The starting design was an 80-residue helical minibinder, set against a helical stretch of a bilaterian protein annotated as eukaryotic translation initiation factor 4 gamma 1-like. Nothing here was assayed: the structures and every effect on binding are a model's predictions.

The starting binder was: NLEDIMLEASEILQKFGENASSSALYIILVTFINRFLEFLDEEEEEEEDEEEEEELIEELEEFVEFLEIMLKEVEEIRNQ

The target was: MCLCVQANLDEQQMSSNMLVRALMTCICQSAIIYETPNKVDAAKISKRAKVLQKYLSDDKKELQALYALQALMVELEQPANLLRMFFDSLYDEDVIKEEAFYKWESSKDPAEQQGKGVALKSVTAFFTWLREAEDEDESDNS

Backbone model:
Amino acid sequence: MCLCVQANLDEQQMSSNMLVRALMTCICQSAIIYETPNKVDAAKISKRAKVLQKYLSDDKKELQALYALQALMVELEQPANLLRMFFDSLYDEDVIKEEAFYKWESSKDPAEQQGKGVALKSVTAFFTWLREAEDEDESDNS
Amino acid sequence: NLEDIMLEASEILQKFGENASSSALYIILVTFINRFLEFLDEEEEEEEDEEEEEELIEELEEFVEFLEIMLKEVEEIRNQ
């Protein structure tokens, strides 16, 4: 049932995935400015991006980090615009690249569906922007 | 301080890591990463120049690398 899914996730995570998820969760949570509305301290993300980049070594690790951020939003009860602000900062600092964002967007992993619907809605504008940037680059080559 | 946090993390991971569930191990990681980030936040509030900030970032890199090594050792023991 639900407990089996949670237990399987914990037991099947590799130690490197576990470290990546803990690191992303802690760094992002530490960068939250608790105001109304909540905001992201982009400077804290920028200062620590090098450590994140080192451990988010491929798109699989980047996807694990996005799952951790999704879970953080659930824990915080889905603060308005917070996830989009994190996505903006993580993309700008080249911590998470567009391929991983797209994989997260389309992922149907049953273990990672909690809060996914609300999260997707909160970042619609981010993905619209991301796709427009990609189309502009390809048009120039034509 | 940094060395005290690292020593405590090493002792706890050595004593509990072999038998800890994955959930317990994750909580240990989050606990020590948070304590280290709190230490860095206090130092960053006091500093006034970028060179001191770079040093604090290097300390974070060292701490995470240390945790990675400890986790690999724990994983090797658990797989035996």

The binder's second and third helices did the touching. On the second, Leu25, Tyr26, Leu29, Val30, Ile33, Asn34 and Leu37 lay along the target helix bearing Met18, Ala22 and Cys26. On the third, Leu60 met target Val51, Val64 sat against target Leu19, Leu23 and Tyr55, and Glu68 and Leu71 also reached that Leu19. Acidic binder side chains paired with the target's Lys44, Lys47, Arg48 and Lys50.

Predicted binding with p.Val64Gly + p.Leu71Ile worsened sharply. Glycine has no side chain, so it only grazed target Leu19 and Tyr55 where valine had nestled. Ile71 rested on target Ser15 instead of Leu19, and binder Glu75 lost its hydrogen bond to that serine. Both substitutions uncovered the same leucine, a plausible cause.

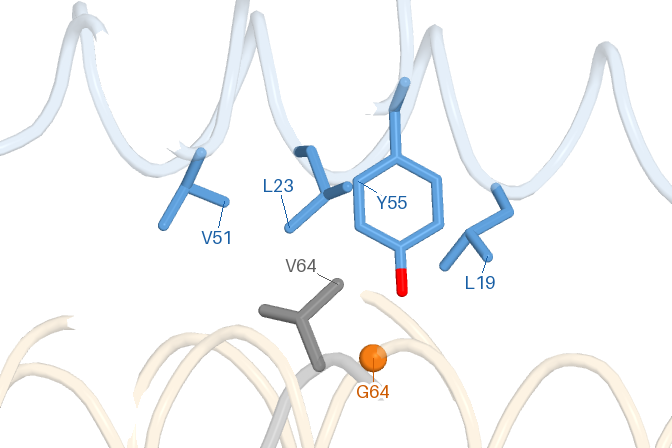
Here is p.Val64Gly by target Leu19, Leu23, Val51 and Tyr55, with the old side chain gray, the new orange and target residues blue. In every panel, a dashed line is a polar contact in that particular model; some don't hold up in repeat predictions, and the text doesn't count them.

The prediction was that p.Ser22Leu + p.Ile27Arg + p.Val64Gly weakened binding. Binder Leu22 gained packing on target Glu11 and Met18, while Arg27 made no lasting contact. Gly64 traded valine's hydrophobic contacts for a backbone hydrogen bond to target Tyr55, apparently a poor exchange.

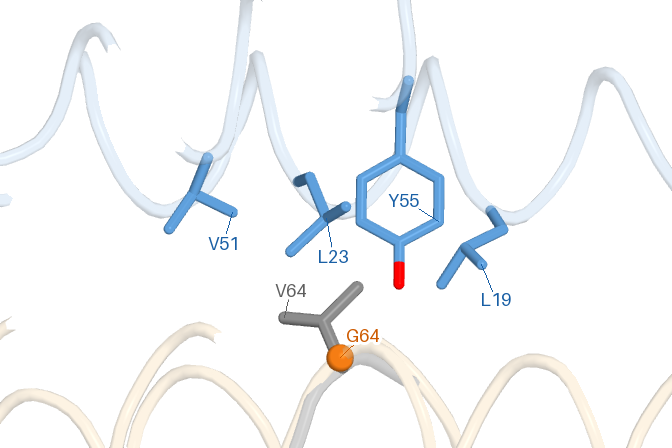
This is p.Val64Gly with target Leu19, Leu23, Val51 and Tyr55.

Against the working design, p.Glu65Lys + p.Glu75Asp was predicted to leave binding about unchanged. Binder position 65 kept its backbone hydrogen bond to target Tyr55 despite the reversed charge, and the shorter Asp75 still reached target Ser15. I kept the starting design as the reference.

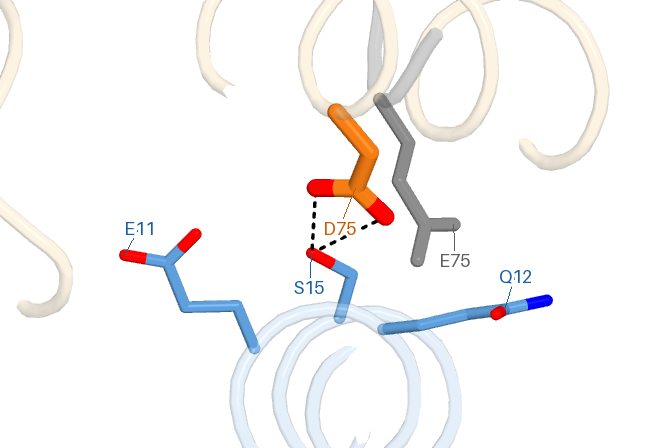
Target Glu11, Gln12 and Ser15 are drawn around p.Glu75Asp.

By the model's reckoning, the p.Leu60Ile + p.Leu67Met variant was a weaker binder. Ile60 still met target Val51, but Met67 gave up leucine's faint touch on target Leu19. Binder Glu53 lost its salt bridge to target Lys47, and Glu61 came off target Val51. Isoleucine branches close to the backbone and may have seated the helix differently.

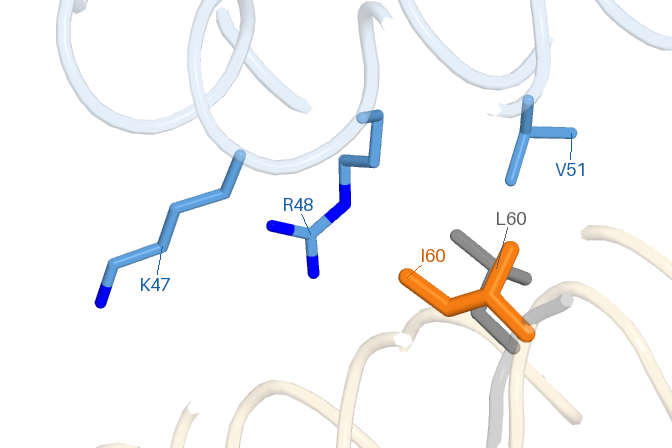
Here p.Leu60Ile appears with target Lys47, Arg48 and Val51.

With p.Glu61Gln + p.Val64Gly, computed affinity fell steeply. Neutral Gln61 stayed on target Val51 but could not keep the salt bridge to target Lys50, and Gly64 again left the hydrophobic patch nearly bare. New contacts, including binder Glu65 with target Lys54, did not make up the difference.

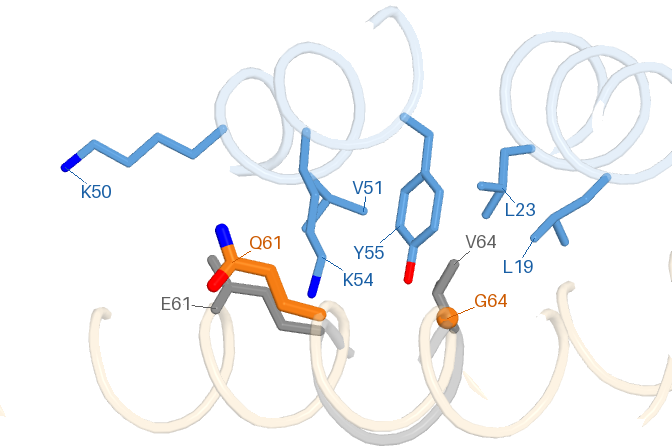
The view shows p.Glu61Gln + p.Val64Gly with target Leu19, Leu23, Lys50, Val51, Lys54 and Tyr55.

Modelled binding with p.Met6Ile + p.Asn34Ser improved. Binder position 6, on the first helix, had no steady target contact before or after, and Ser34 only brushed the target Cys26 that asparagine had leaned on. The contacts do not explain the gain, although a smaller residue may have eased crowding. This variant became the working design.

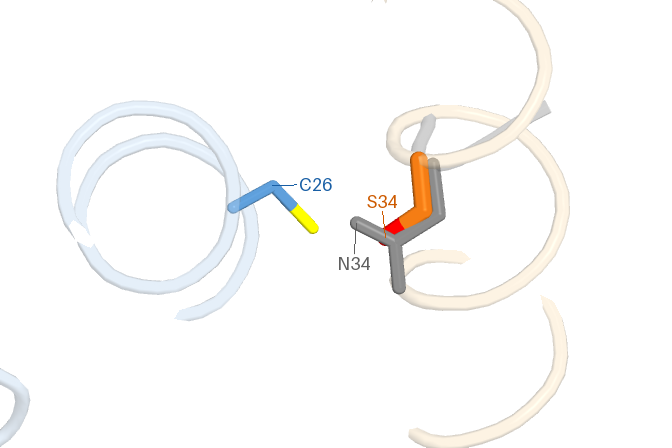
Here p.Asn34Ser is shown beside target Cys26.

The model suggested that p.Ser22Asn + p.Phe66Leu + p.Glu68Tyr strengthened binding. Binder Asn22 settled onto target Met18, which serine had hardly reached, while position 66 stayed out of contact. Glu68 had been touching target Leu19 and hydrogen-bonding to Tyr55; Tyr68 instead spread over target Ser15, Ser16 and Leu19. An aromatic ring plausibly covers a leucine better than a carboxylate does, though no substitution was isolated. Binder Glu65 also gained a hydrogen bond to target Tyr55, Leu71 a backbone one to target Ser15, and Leu37 a contact with target Ser30. All three substitutions joined the working design.

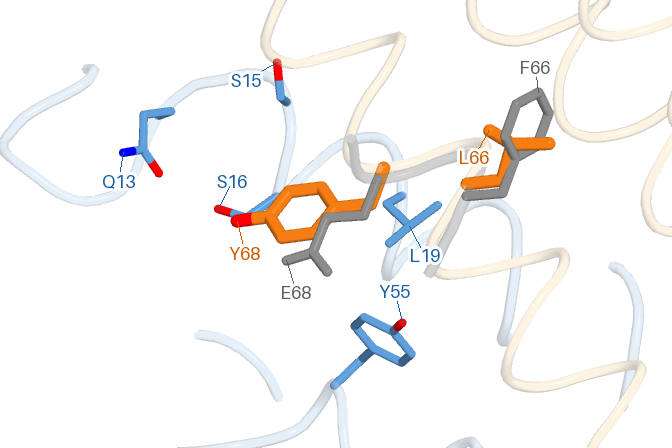
This shows p.Glu68Tyr + p.Phe66Leu with target Gln13, Ser15, Ser16, Leu19 and Tyr55.

Against that new working design, p.Glu61Gln + p.Phe63Leu + p.Lys72Arg was predicted to make a poorer binder. Binder Glu61 had by then paired with target Lys54, and glutamine kept the packing without the salt bridge. Position 63 stayed off the target, and position 72 still just skimmed target Ser15. The lost charge pair was the visible change, but not necessarily the cause.

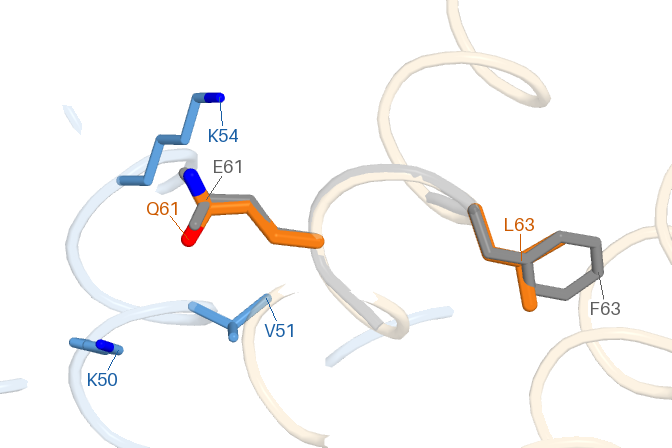
Target Lys50, Val51 and Lys54 accompany p.Glu61Gln + p.Phe63Leu.

As the model saw it, the p.Leu2Phe + p.Asp41Glu + p.Phe63Leu variant bound more weakly. Binder Asp41 had bridged target Lys44 and Arg48, whereas the longer glutamate held only the lysine. Binder Glu65 also lost its salt bridge to target Lys54. Positions 2 and 63 made no steady contact, but p.Phe63Leu had now appeared in two setbacks, so an effect within the binder's fold was possible.

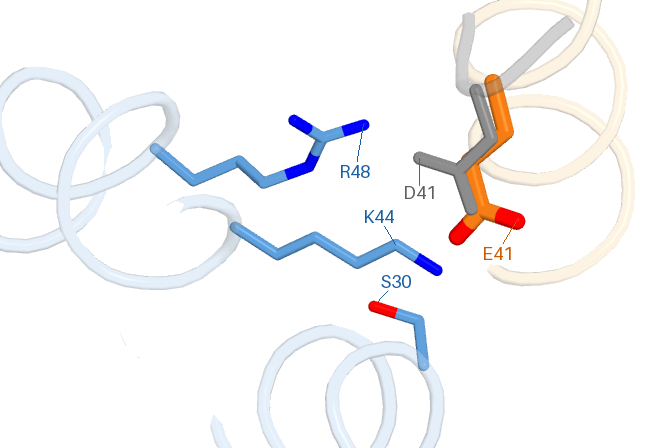
Here is p.Asp41Glu with target Ser30, Lys44 and Arg48.

With p.Tyr26Phe + p.Leu29Asn + p.Leu71Phe, predicted affinity dropped a long way. Binder Phe26 preserved the ring's packing but lacked the hydroxyl that had bonded to target Thr25. Polar Asn29 kept target Ala22 and let go of Met18. Phe71 touched only that methionine, losing target Ser15 and Leu19. Each substitution removed something, so I could not single one out.

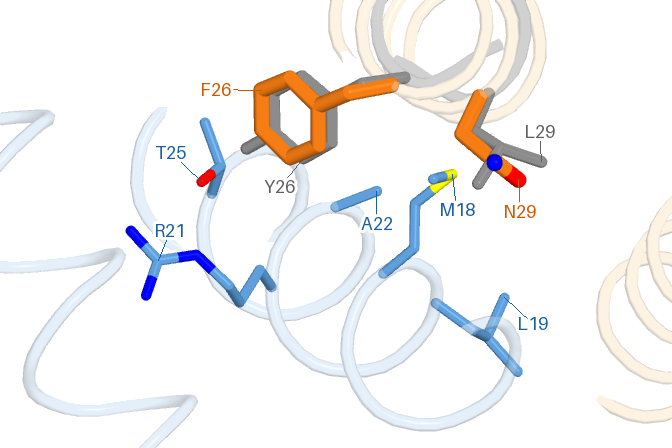
The view is of p.Tyr26Phe + p.Leu29Asn with target Met18, Leu19, Arg21, Ala22 and Thr25.

Computed binding with p.Ile57Asp + p.Val64Gly worsened. Binder Ile57 had been only loosely in touch, and aspartate gained a salt bridge to target Arg48 and packing on Val51. But Gly64 largely vacated the patch at target Leu19, Leu23 and Tyr55, and binder Glu53 parted from target Lys47. The new charge pair seemed insufficient compensation.

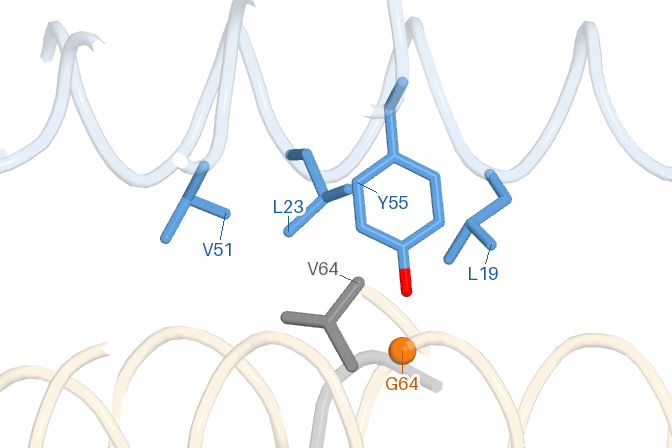
Target Leu19, Leu23, Val51 and Tyr55 are shown around p.Val64Gly.

The prediction for p.Ser10Arg + p.Glu61Gln was that binding stayed much the same. Binder position 10 remained out of contact, and Gln61 again lay against target Lys54 without a salt bridge. That bridge therefore looked dispensable, which pointed to the companion substitutions in the earlier setbacks with p.Glu61Gln. The working design stood.

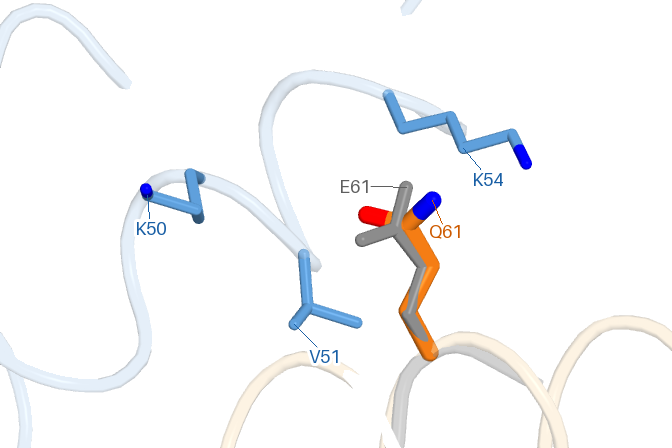
This is p.Glu61Gln with target Lys50, Val51 and Lys54.

Relative to the working design, p.Val64Ile + p.Glu65Gln + p.Leu71Tyr was predicted to give a far poorer binder. Ile64 retained all of valine's partners. Gln65, however, lost the salt bridge to target Lys54 and the hydrogen bonds to Tyr55, while Tyr71 held target Met18 but left Ser15 and Leu19. The contacts implicated positions 65 and 71, without clearing the bulkier isoleucine.

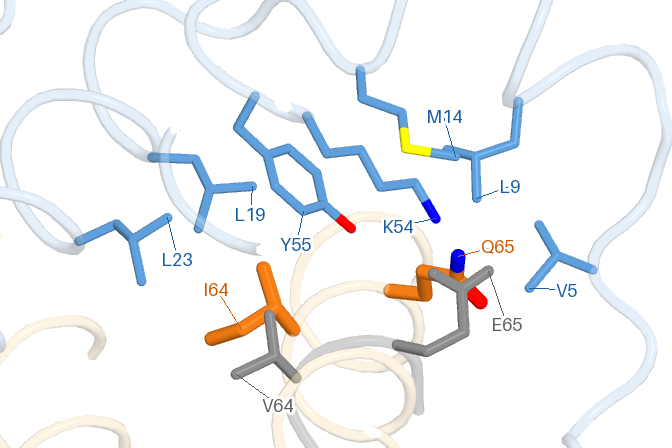
Here p.Val64Ile + p.Glu65Gln appears with target residues including Leu19, Leu23, Lys54 and Tyr55.

By the model's estimate, the p.Tyr26Trp + p.Leu29Ile + p.Leu37Asp variant was a much weaker binder. Trp26 and Ile29 both kept target Ala22 but lost Met18, and the tryptophan also lost target Arg21 and Thr25. Asp37 formed a hydrogen bond to target Ser30 and a salt bridge to Arg48, at the price of leucine's packing on target Cys26 and Ile27. The second helix had probably surrendered too much nonpolar contact.

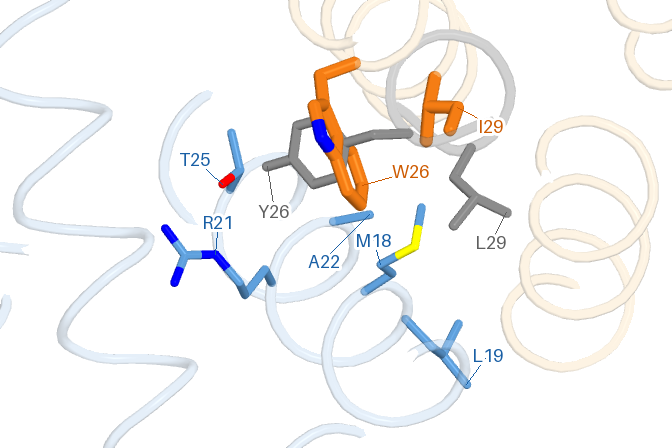
This shows p.Tyr26Trp + p.Leu29Ile with target Met18, Leu19, Arg21, Ala22 and Thr25.

With p.Asn22Glu + p.Val64Gly, modelled affinity fell heavily. The binder shifted on the target: its residue 22 moved from target Met18 to Met14, and Gly64 had no steady partner. Its salt bridges to target Lys47 and Lys54 went too. Losing the valine may have let it slide, though the new charge could have contributed.

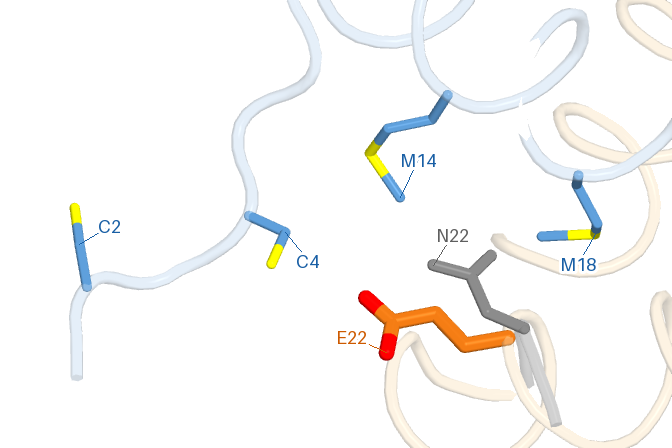
Here is p.Asn22Glu with target Cys2, Cys4, Met14 and Met18.

Predicted binding with p.Glu65Leu + p.Tyr68Thr + p.Leu71Tyr worsened greatly. Binder Leu65 kept only the backbone bond to target Tyr55, having no charge to offer Lys54. The smaller Thr68 touched target Leu19 but neither neighboring serine, and Tyr71 lay on target Ser15 and Met18 while missing Leu19. The third helix's hold appeared to have thinned throughout.

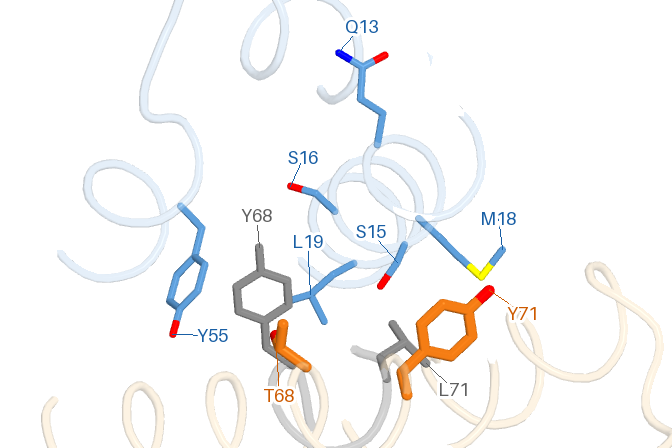
The view shows p.Leu71Tyr + p.Tyr68Thr with target Gln13, Ser15, Ser16, Met18, Leu19 and Tyr55.

Tried again on the current working design, p.Val64Gly + p.Leu71Ile was expected to weaken binding severely. This time binder Ile71 kept target Met18 and Leu19 but lost Ser15. Gly64 scarcely reached target Leu19 and Tyr55, and binder Glu65 lost a hydrogen bond to that tyrosine. The substitutions adopted in the meantime evidently could not rescue this pair.

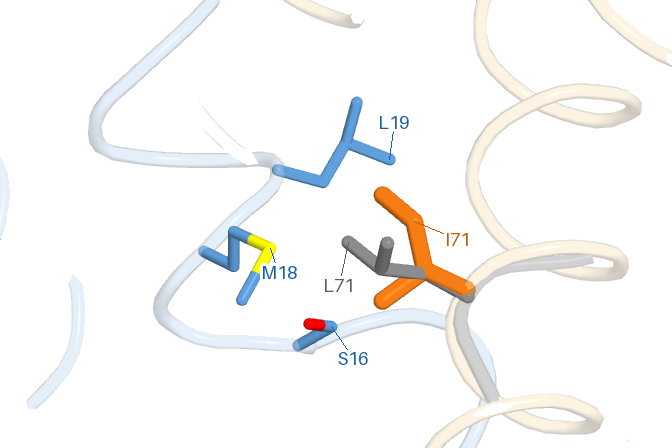
Here is p.Leu71Ile with target Ser16, Met18 and Leu19, the old binder laid onto the new pose.

Against the working design, p.Leu29Ala + p.Val64Gly was predicted to leave a far poorer binder. The model could not place it with any confidence, so I had no new contacts to read. Binder Leu29 had covered target Met18 and Ala22, and Val64 the patch around target Leu23; trimming both presumably took an anchor from each contacting helix.

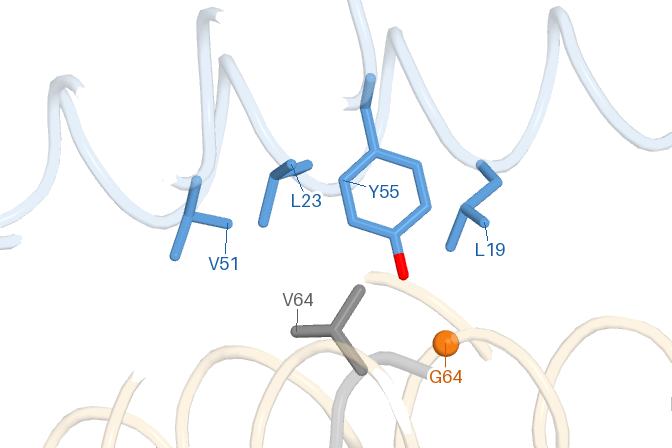
This is p.Val64Gly with target Leu19, Leu23, Val51 and Tyr55.

The best design overall thus carried p.Met6Ile + p.Ser22Asn + p.Asn34Ser + p.Phe66Leu + p.Glu68Tyr. It was predicted to bind far better than the start, with a confidently modelled interface.

Its sequence was: NLEDIILEASEILQKFGENASNSALYIILVTFISRFLEFLDEEEEEEEDEEEEEELIEELEEFVELLYIMLKEVEEIRNQ

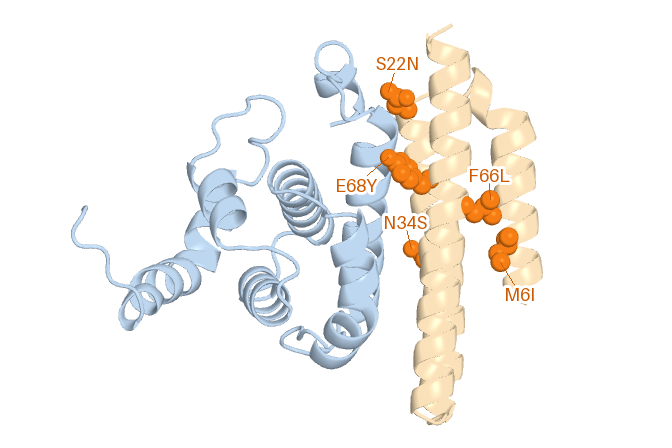
The whole final complex is shown with the target pale blue, the binder pale orange and side chains that differ from the start as orange spheres.

So what did this target want? The predictions favored a well-covered hydrophobic center. That meant a compact nonpolar side chain at binder position 64, against target Leu19, Leu23 and Tyr55: every variant with glycine there fared worse, although it was never tried alone. They favored leucine at binder position 71, spanning target Ser15, Met18 and Leu19, over isoleucine or an aromatic ring, with Tyr68 beside it and Leu60 on target Val51. Along the second helix they favored Tyr26, whose ring packed while its hydroxyl reached target Thr25, and leucines at 29 and 37, with Val30 and Ile33 in between. Neutral polar residues, Asn22 and Ser34, sat well at the margins.

Around that center, the predictions favored acids facing the target's basic residues: binder Asp41 toward Lys44 and Arg48, Glu44 toward Arg48, Glu53 toward Lys47 and Glu65 toward Lys54. These looked more negotiable, since position 61 tolerated glutamine and position 65 tolerated lysine in the starting design. Because substitutions always came in groups, each preference remains an inference. The moves the predictions most consistently disfavored were hollowing out the central side chains, swapping them for polar ones or larger rings, and counting on a new salt bridge to repay lost packing.